# Mutating a minibinder against a bacterial CENP-V/GFA protein

The target is a bacterial CENP-V/GFA domain-containing protein.

Target sequence: MTDQSVRMLAGRCLCGAVHFVVADEFRYAANCHCVDCRRTTGSAFKPFAGIERAKFTVTEGADHLQTYGEENAHNGRCGKCGSFLYSVVRDGDYVHVALGPLADEPTIRPSEHIFVGSKAPWYTINDELPQYWAHVAHGPPINR

Starting binder sequence: SRKEKYREVVEEVDRWLDENPGATLEETWERLEELREEYGLFNEQSRLVLFDQVFKLMKRRAQ

Modelled complex:
């Protein structure tokens, strides 16, 4: 008797070649300001949410995915348009889904900023969320 | 392997700490970022694992 009432969120790349679905059961969400996230998205930060990998499925266009890394540790993007979509983390057990490609609004919201130690100097955080130099596990927020 | 690279990076950080007594955690993580680039470790998993391993290393050294 698995979860029959779970809301499913649809997402896709810009050009529509890659589609995915993910359960609206994200375990955490954050805004990541690390250099890798900035470079790979071309943005000031990457808003993402994390969930067990089994709850995330590429439903169309898997043959168009371009991955960077290994089976259990990689970034996934559309190989046609370049949209960044997800990262596989925790040795393959979790996926971090970028929030921007979601067509359906997730219930979760980012609750913190992480890796603020490499925040873009041209971007100003204007919310009151806690800001961590690296990660919540590694010390108190720097803005409290 | 990925795990072997992680071990080598942490060992280099450990040696760097011997040469840089008084380094803060943030300074040590900045050194880690240089090493991640040198080893070509540009994915989210490597960042998460290595930041945590260096944090734990620093805690062990402070005992």
């Amino acid at each position: 008797m698995t979860d029959q009432s779970v809301r499913m969120l649809a997402g896709r790349c810009l050009c529509g070649a890659v589609h995915f679905v993910v359960a609206d059961e994200f375990r955490y969400a954050a805004n990541c300001h690390c250099v890798d996230c900035r470079r790979t998205t071309g943005s000031a930060f990457k808003p993402f949410a994390g969930i067990e990998r089994a709850k995330f499925t590429v439903t169309e266009g898997a043959d168009h995915l371009q991955t960077y890394g290994e089976e259990n540790a990689h970034n996934g993007r559309c190989g046609k348009c370049g949209s960044f979509l997800y990262s596989v983390v925790r040795d393959g057990d979790y996926v971090h889904v970028a929030l921007g490609p979601l067509a359906d609004e997730p219930t979760i919201r980012p609750s913190e900023h992480i890796f603020v130690g490499s925040k873009a100097p041209w971007y100003t955080i204007n919310d009151e969320l806690p800001q961590y130099w690296a990660h919540v596990a590694h010390g108190p927020p720097i803005n409290r | 392997s990925r795990k072997e690279k992680y071990r080598e990076v942490v060992e280099e950080v450990d040696r760097w700490l011997d040469e840089n007594p008084g380094a803060t955690l943030e300074e040590t993580w900045e050194r880690l970022e240089e090493l991640r680039e040198e080893y070509g470790l540009f994915n989210e998993q490597s960042r998460l694992v290595l930041f945590d391993q260096v944090f734990k290393l620093m805690k062990r050294r402070a005992q």

All structures and binding effects described here are computed predictions, not measurements.

Candidate 1. The mutation W29Y changes a tryptophan in the binder's second helix that rests against the target's Trp133, Ala134 and His138. Once W29Y is in the sequence, predicted affinity is about the same. Tyr29 still lies against Trp133 and Ala134, and now meets His138 through a hydrogen bond. That bond may offset the smaller ring surface. The starting design remains the parent sequence, the best so far and the basis for the next mutation.

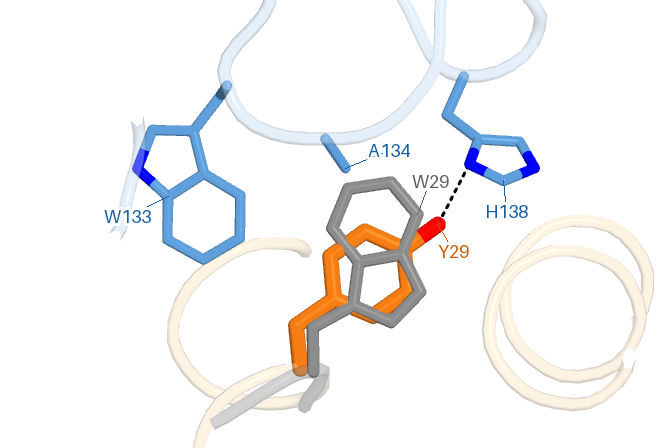
W29Y beside the target's Trp133, Ala134 and His138, with the old side chain in gray, the new one in orange and target residues in blue. Only one of the repeated predictions is pictured each time, with dashes for its possible hydrogen bonds; the description keeps to bonds found in a majority of the models.

Candidate 2. R2H replaces an arginine in the first helix that touches the target's Glu70 and Ala73 and forms salt bridges with Glu70 and Asp91. Introduced into the parent sequence, R2H produces no net change in predicted binding. His2 contacts only Glu70, lying against it and making a hydrogen bond, which apparently suffices in this background. Arg2 stays.

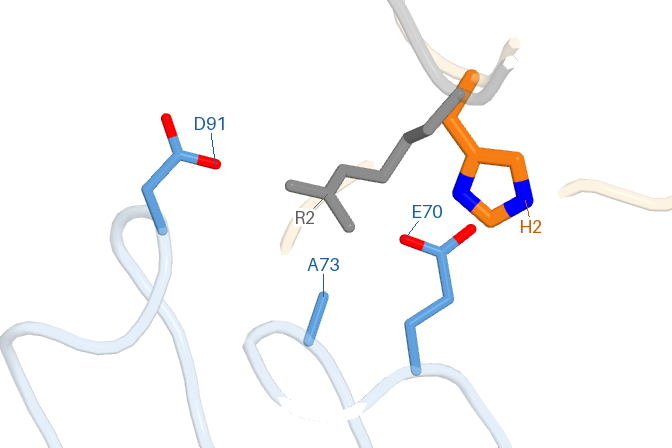
R2H with the target's Glu70, Ala73 and Asp91.

Candidate 3. E26L alters a second-helix glutamate that both leans on and hydrogen-bonds to the target's Trp133. Per the model, binding after E26L moves downward relative to the parent sequence. Leu26 still touches the tryptophan, but a hydrocarbon side chain cannot make the hydrogen bond, which is the likely cost. Glu26 is retained.

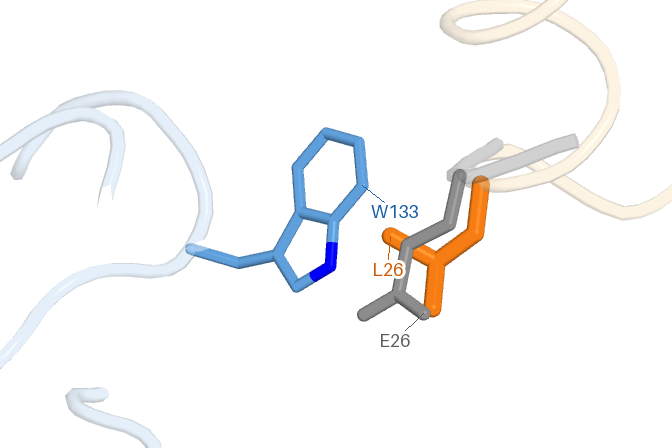
E26L with the target's Trp133.

Candidate 4. D52S shortens a third-helix aspartate that hydrogen-bonds to the target's His138. Swapping in D52S is predicted to leave a weaker binder. Ser52 only grazes the histidine, probably because its hydroxyl lacks the reach of a carboxylate. The parent sequence keeps Asp52.

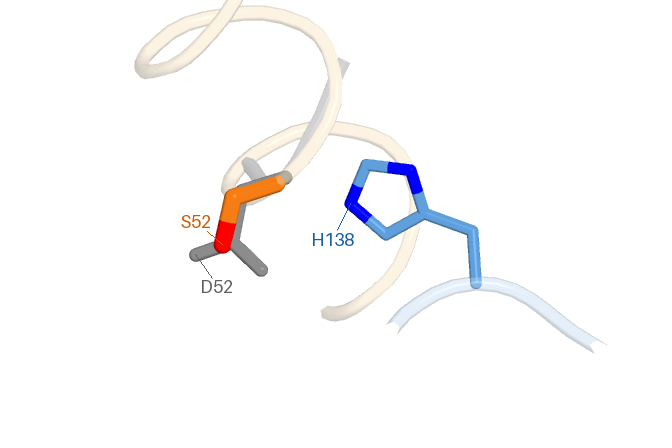
D52S with the target's His138.

Candidate 5. F55R acts one helical turn further along, where the binder's Phe55 lies against the same target histidine, His138. If you make F55R, predicted binding goes down sharply. The model finds no reliable placement for this binder, so its new contacts cannot be read. A flexible, charged chain may be a poor substitute for a flat ring here. Phe55 stays.

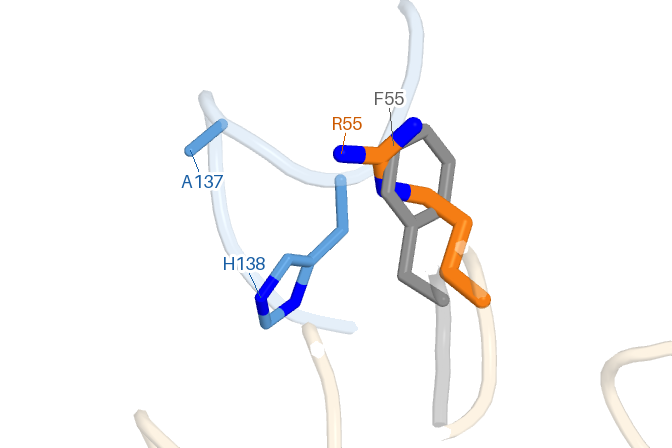
F55R with the target's Ala137 and His138.

Candidate 6. Q45E changes a glutamine near the start of the third helix that touches the target's Ala73 and hydrogen-bonds to the backbone of Arg90 and Asp91. Following Q45E, the binder is expected to bind more tightly. Glu45 keeps those interactions and adds contact with the target's Val89, although the binder's Leu48 leaves the target's Phe115. A carboxylate is a good acceptor for backbone NH groups, which may outweigh the nearby negative charge of Asp91. This candidate becomes the parent sequence.

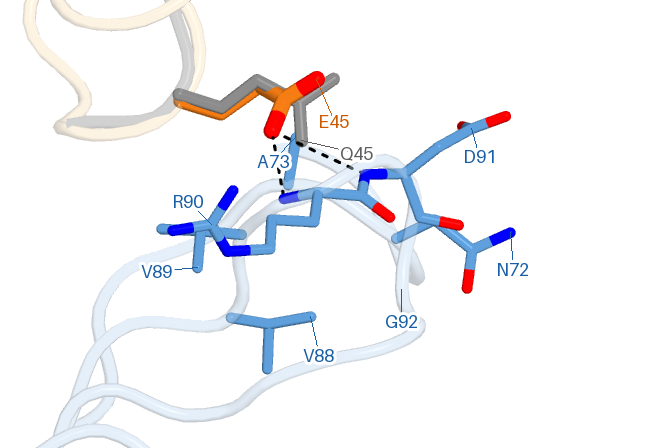
Q45E with the target's Ala73, Val89, Arg90 and Asp91.

Candidate 7. N43L replaces an asparagine in the loop before the third helix that only brushes the target's Asp36 and Ala73. Once N43L is in the sequence, predicted affinity is higher. Leu43 nestles against the target's Tyr68, Gly69, Ala73 and His74, probably burying surface that asparagine leaves unused. The binder's Arg47 also gains a salt bridge to the target's Asp36, while its Phe42 lets go of Tyr68 and its Asp52 loses the bond to His138. N43L is carried forward with Q45E.

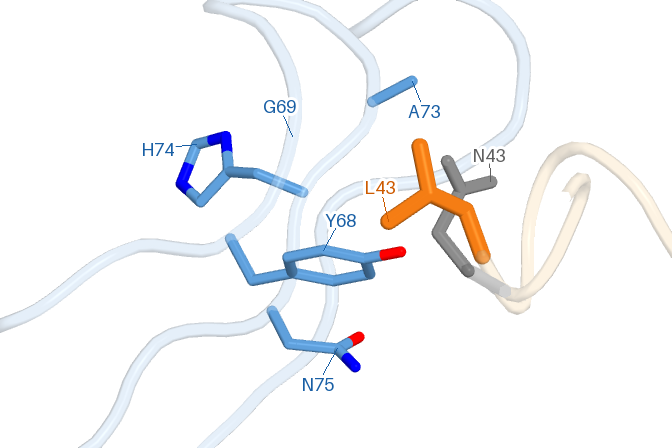
N43L with the target's Tyr68, Gly69, Ala73 and His74.

Candidate 8. R2E reverses the charge of the binder's Arg2, which touches the target's Ala73 and pairs with Glu70 and Asp91. Introduced into the parent sequence, R2E produces a loss in predicted binding. Glu2 makes no lasting contact, and the binder's neighboring Lys3 also loses its salt bridge to Asp91. The acidic patch probably repels the new carboxylate, and the return of the binder's Phe42 and Asp52 contacts does not compensate. Arg2 stays.

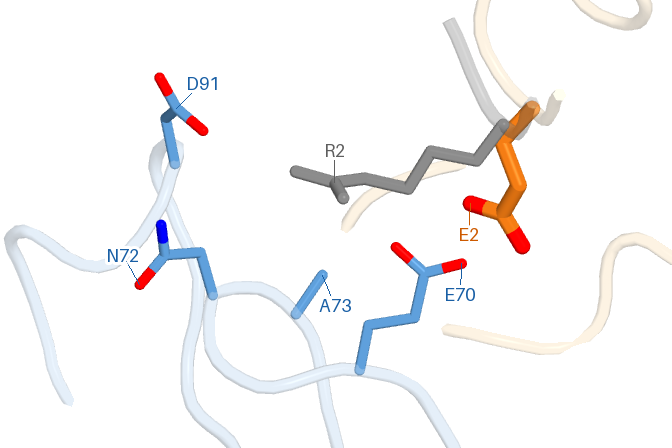
R2E with the target's Glu70, Ala73 and Asp91.

Candidate 9. E45R replaces the glutamate that touches the target's Ala73 and Val89 and hydrogen-bonds to the backbone of Asp91, close to that residue's negative charge. Per the model, binding after E45R moves steeply downward. Arg45 finds no stable partner, and the binder's Arg2 loses its contacts with Glu70 and Ala73 and its salt bridge to Asp91. An opposite charge nearby is apparently not enough: arginine is long, and its side chain cannot accept a backbone hydrogen bond. Glu45 is retained.

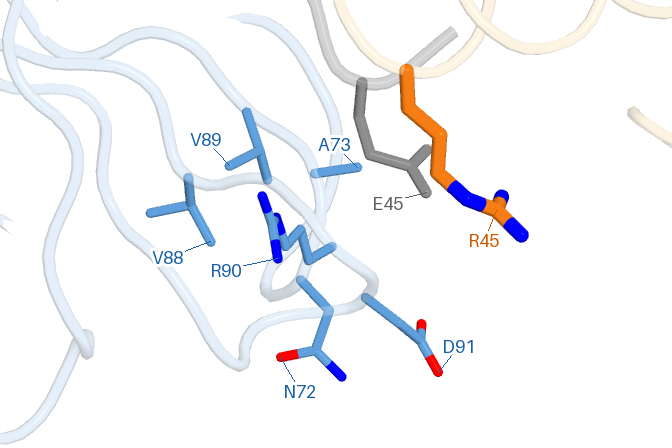
E45R with the target's Ala73, Val89, Arg90 and Asp91.

Candidate 10. E44N and E45M change adjacent binder glutamates. Glu44 forms a salt bridge with the target's Lys46, hydrogen-bonds to Ser87 and His96, and touches Val89; Glu45 contacts Ala73, Val89 and the Asp91 backbone. Swapping in both is predicted to leave a much weaker binder. Asn44 shifts to the target's Asp36, Cys37 and Asn75, while Met45 lies against Ala73, His74 and Val89 without a hydrogen bond. Losing the original polar interactions probably explains the drop, though it cannot be divided between the mutations. Neither is kept.

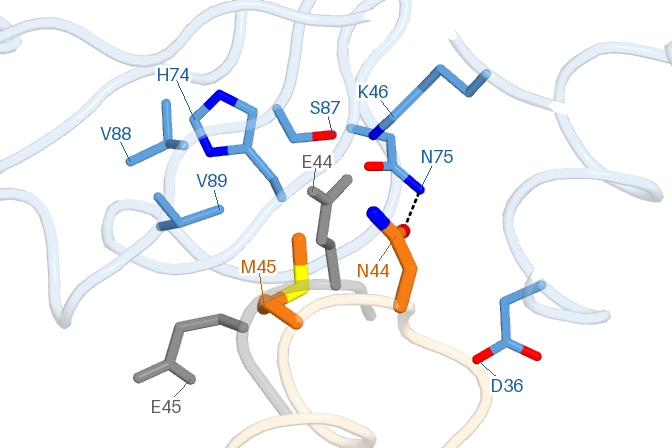
E44N and E45M with the target's Asp36, Lys46, His74, Asn75, Ser87 and Val89.

Candidate 11. R47P changes a third-helix arginine that lies against the target's Cys34 and Phe115 and forms a salt bridge with its Asp36. If you make R47P, predicted binding goes down a long way. Pro47 retains only Phe115, and contacts rearrange as far away as the binder's Trp29. Besides removing the charge, proline lacks a backbone NH and may distort the helix. Arg47 stays.

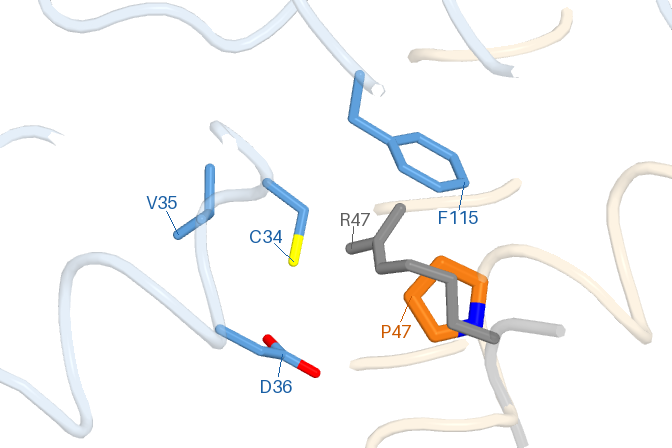
R47P with the target's Cys34, Asp36 and Phe115.

Candidate 12. F42V and F55L remove two binder rings: Phe42 in the loop skims the target's Asp36 and Tyr68, and Phe55 rests on His138. Following these mutations, the binder is expected to bind less tightly. Val42 touches Tyr68 and Leu55 still touches His138, but the binder's Leu43 slips off Gly69 and Ala73, and its Trp29 off Ala134. The smaller side chains may seat the binder less well, though either could be responsible. The parent sequence is unchanged.

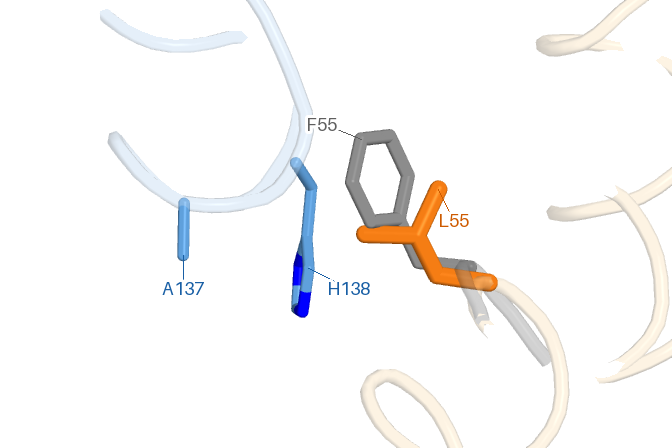
F55L with the target's Ala137 and His138.

Candidate 13. W29Y and R36K both fall in the second helix, where Trp29 touches the target's Trp133, Ala134 and His138, and Arg36 pairs with the target's Asp36. Once both are in the sequence, predicted affinity is higher. Tyr29 keeps the packing and adds a hydrogen bond to His138, Lys36 preserves the salt bridge, and the binder's Phe42 regains the target's Tyr68. The new bond may help, but W29Y alone makes no clear difference in the starting design and R36K is not tested alone, so the gain belongs to the pair. Both join the parent sequence.

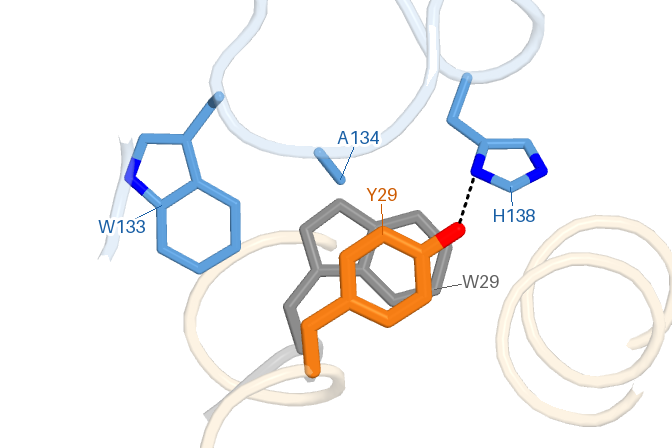
W29Y with the target's Trp133, Ala134 and His138.

Candidate 14. E45R is now made in the updated parent sequence, where Glu45 touches the target's Ala73 and Val89 and bonds to the backbone of Arg90 and Asp91. Introduced here, E45R produces a large loss in predicted binding. Arg45 touches only Ala73, and the binder's Arg2 and Lys3 both lose their salt bridges to Asp91. As in candidate 9, arginine seems to disturb the neighborhood as well as forfeit the backbone bonds. Glu45 stays.

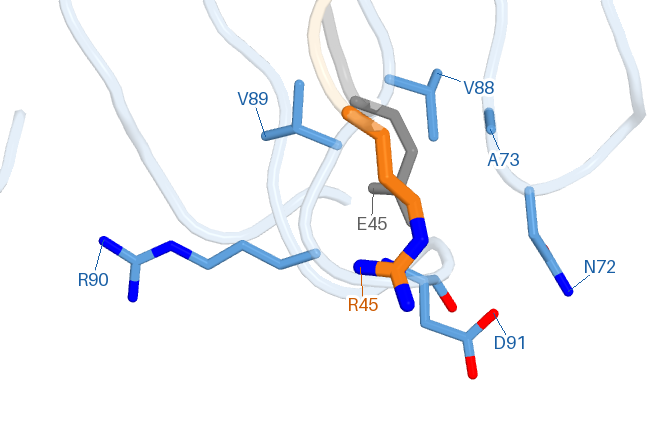
E45R with the target's Ala73, Val89, Arg90 and Asp91.

Candidate 15. E45Y puts an aromatic ring in place of that same glutamate, with its packing on the target's Ala73 and Val89 and its backbone bonds. Per the model, binding after E45Y moves downward. Tyr45 lies against Ala73, Val89, Arg90 and Asp91 but does not hydrogen-bond to the backbone. Broader contact apparently cannot replace a well-placed acceptor, and the mutation is dropped.

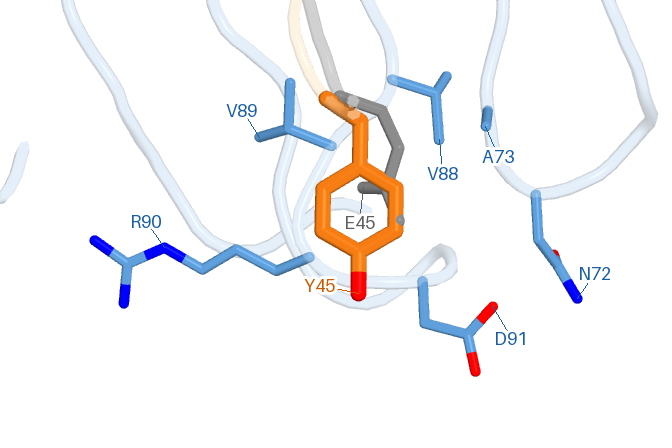
E45Y with the target's Ala73, Val89, Arg90 and Asp91.

Candidate 16. R2Q neutralizes the binder arginine that touches the target's Ala73 and pairs with Glu70 and Asp91. Swapping in R2Q is predicted to leave a weaker binder. Gln2 hardly reaches Glu70, and the binder's Lys3 loses its bridge to Asp91. Since histidine is tolerated in the starting design, a firm interaction with Glu70 may matter more than a full positive charge. Arg2 is retained.

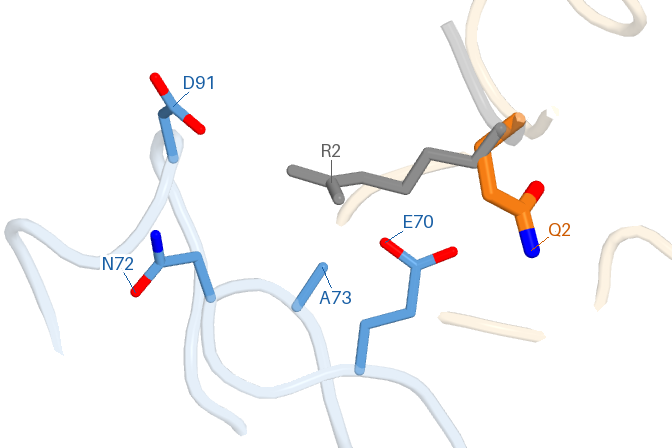
R2Q with the target's Glu70, Ala73 and Asp91.

Candidate 17. L43A and E44I change the leucine that sits against the target's Tyr68, Gly69, Ala73 and His74, and the glutamate that bonds to Lys46, Ser87 and His96. If you make both, predicted binding goes down. Ala43 only skims its surroundings. Ile44 touches the target's Ser87 and Val89 and makes a backbone hydrogen bond with Asn75, but the carboxylate's interactions are gone. Lost packing and lost polar bonds could each contribute, and neither mutation is kept.

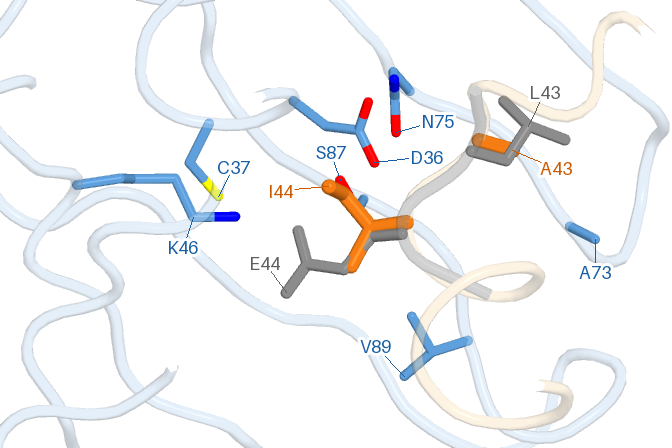
L43A and E44I with the target's Lys46, Ala73, Asn75, Ser87 and Val89.

Candidate 18. K36D and E44A replace the binder's Lys36, paired with the target's Asp36, and its Glu44, bonded to the target's Lys46, Ser87 and His96. Following these mutations, the binder is expected to bind far less tightly. The new aspartate faces a like charge on the target, and Ala44 makes only glancing contact with the target's Cys34, Asp36 and Cys37. Repulsion and the lost polar network probably combine, in unknown shares. The parent sequence stands.

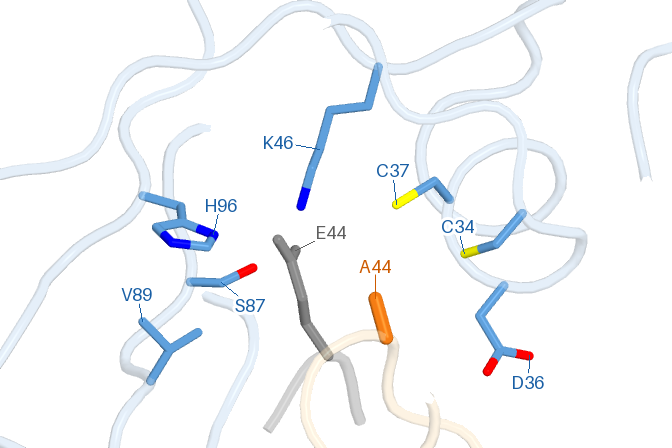
E44A with the target's Cys34, Asp36, Cys37, Lys46, Ser87 and His96.

Candidate 19. F55T puts a small polar residue in place of the binder ring that rests on the target's His138. Once F55T is in the sequence, predicted affinity is lower. Thr55 still touches His138, but the binder's Tyr29 loses its hydrogen bond to that histidine, and its Leu43 leaves the target's His74. The phenylalanine may supply a broad surface that helps keep the binder seated. Phe55 stays.

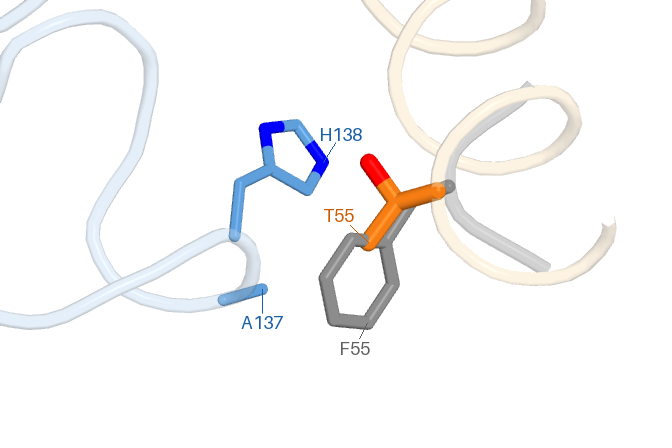
F55T with the target's Ala137 and His138.

The best design overall is candidate 13, which carries W29Y, R36K, N43L and Q45E. It is predicted to bind far better than the starting design, and its interface is modelled with confidence.

Final binder sequence: SRKEKYREVVEEVDRWLDENPGATLEETYERLEELKEEYGLFLEESRLVLFDQVFKLMKRRAQ

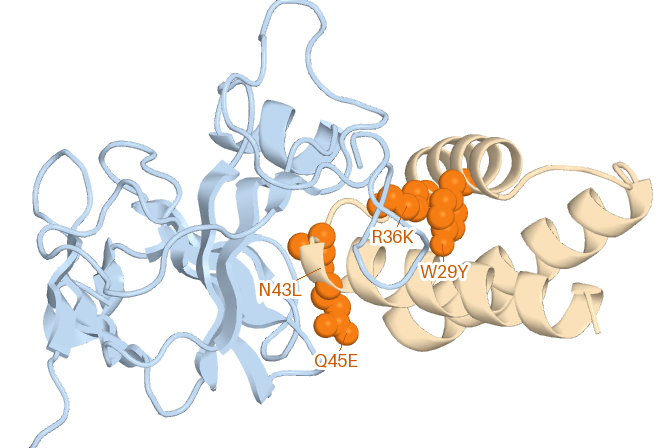
The final complex, with the target in pale blue, the binder in pale orange and side chains that differ from the start as orange spheres.

For this target, the predictions favor an interface centered on the binder's loop and the start of its third helix. Position 43 suits a hydrophobic leucine against the target's Tyr68, Gly69, Ala73 and His74. Position 44 appears to need glutamate for the target's Lys46, Ser87 and His96, although it is only ever changed alongside another residue. Position 45 favors a hydrogen-bond acceptor for the backbone of the target's Arg90 and Asp91, with glutamate ahead of glutamine.

Around that center, the predictions favor basic binder residues facing target acids: Arg2 toward Glu70 and Asp91, and Lys36 and Arg47 toward Asp36. The target's Trp133, Ala134 and His138 suit aromatic partners, with tyrosine or tryptophan at binder position 29 and phenylalanine at 55. The binder's Glu26 and Asp52 are also worth keeping, though their early hydrogen bonds are absent from the final model.

The predictions argue against acids at binder position 2 and probably 36, glutamine at 2, arginine or tyrosine at 45, proline at 47, and small or charged replacements at 55.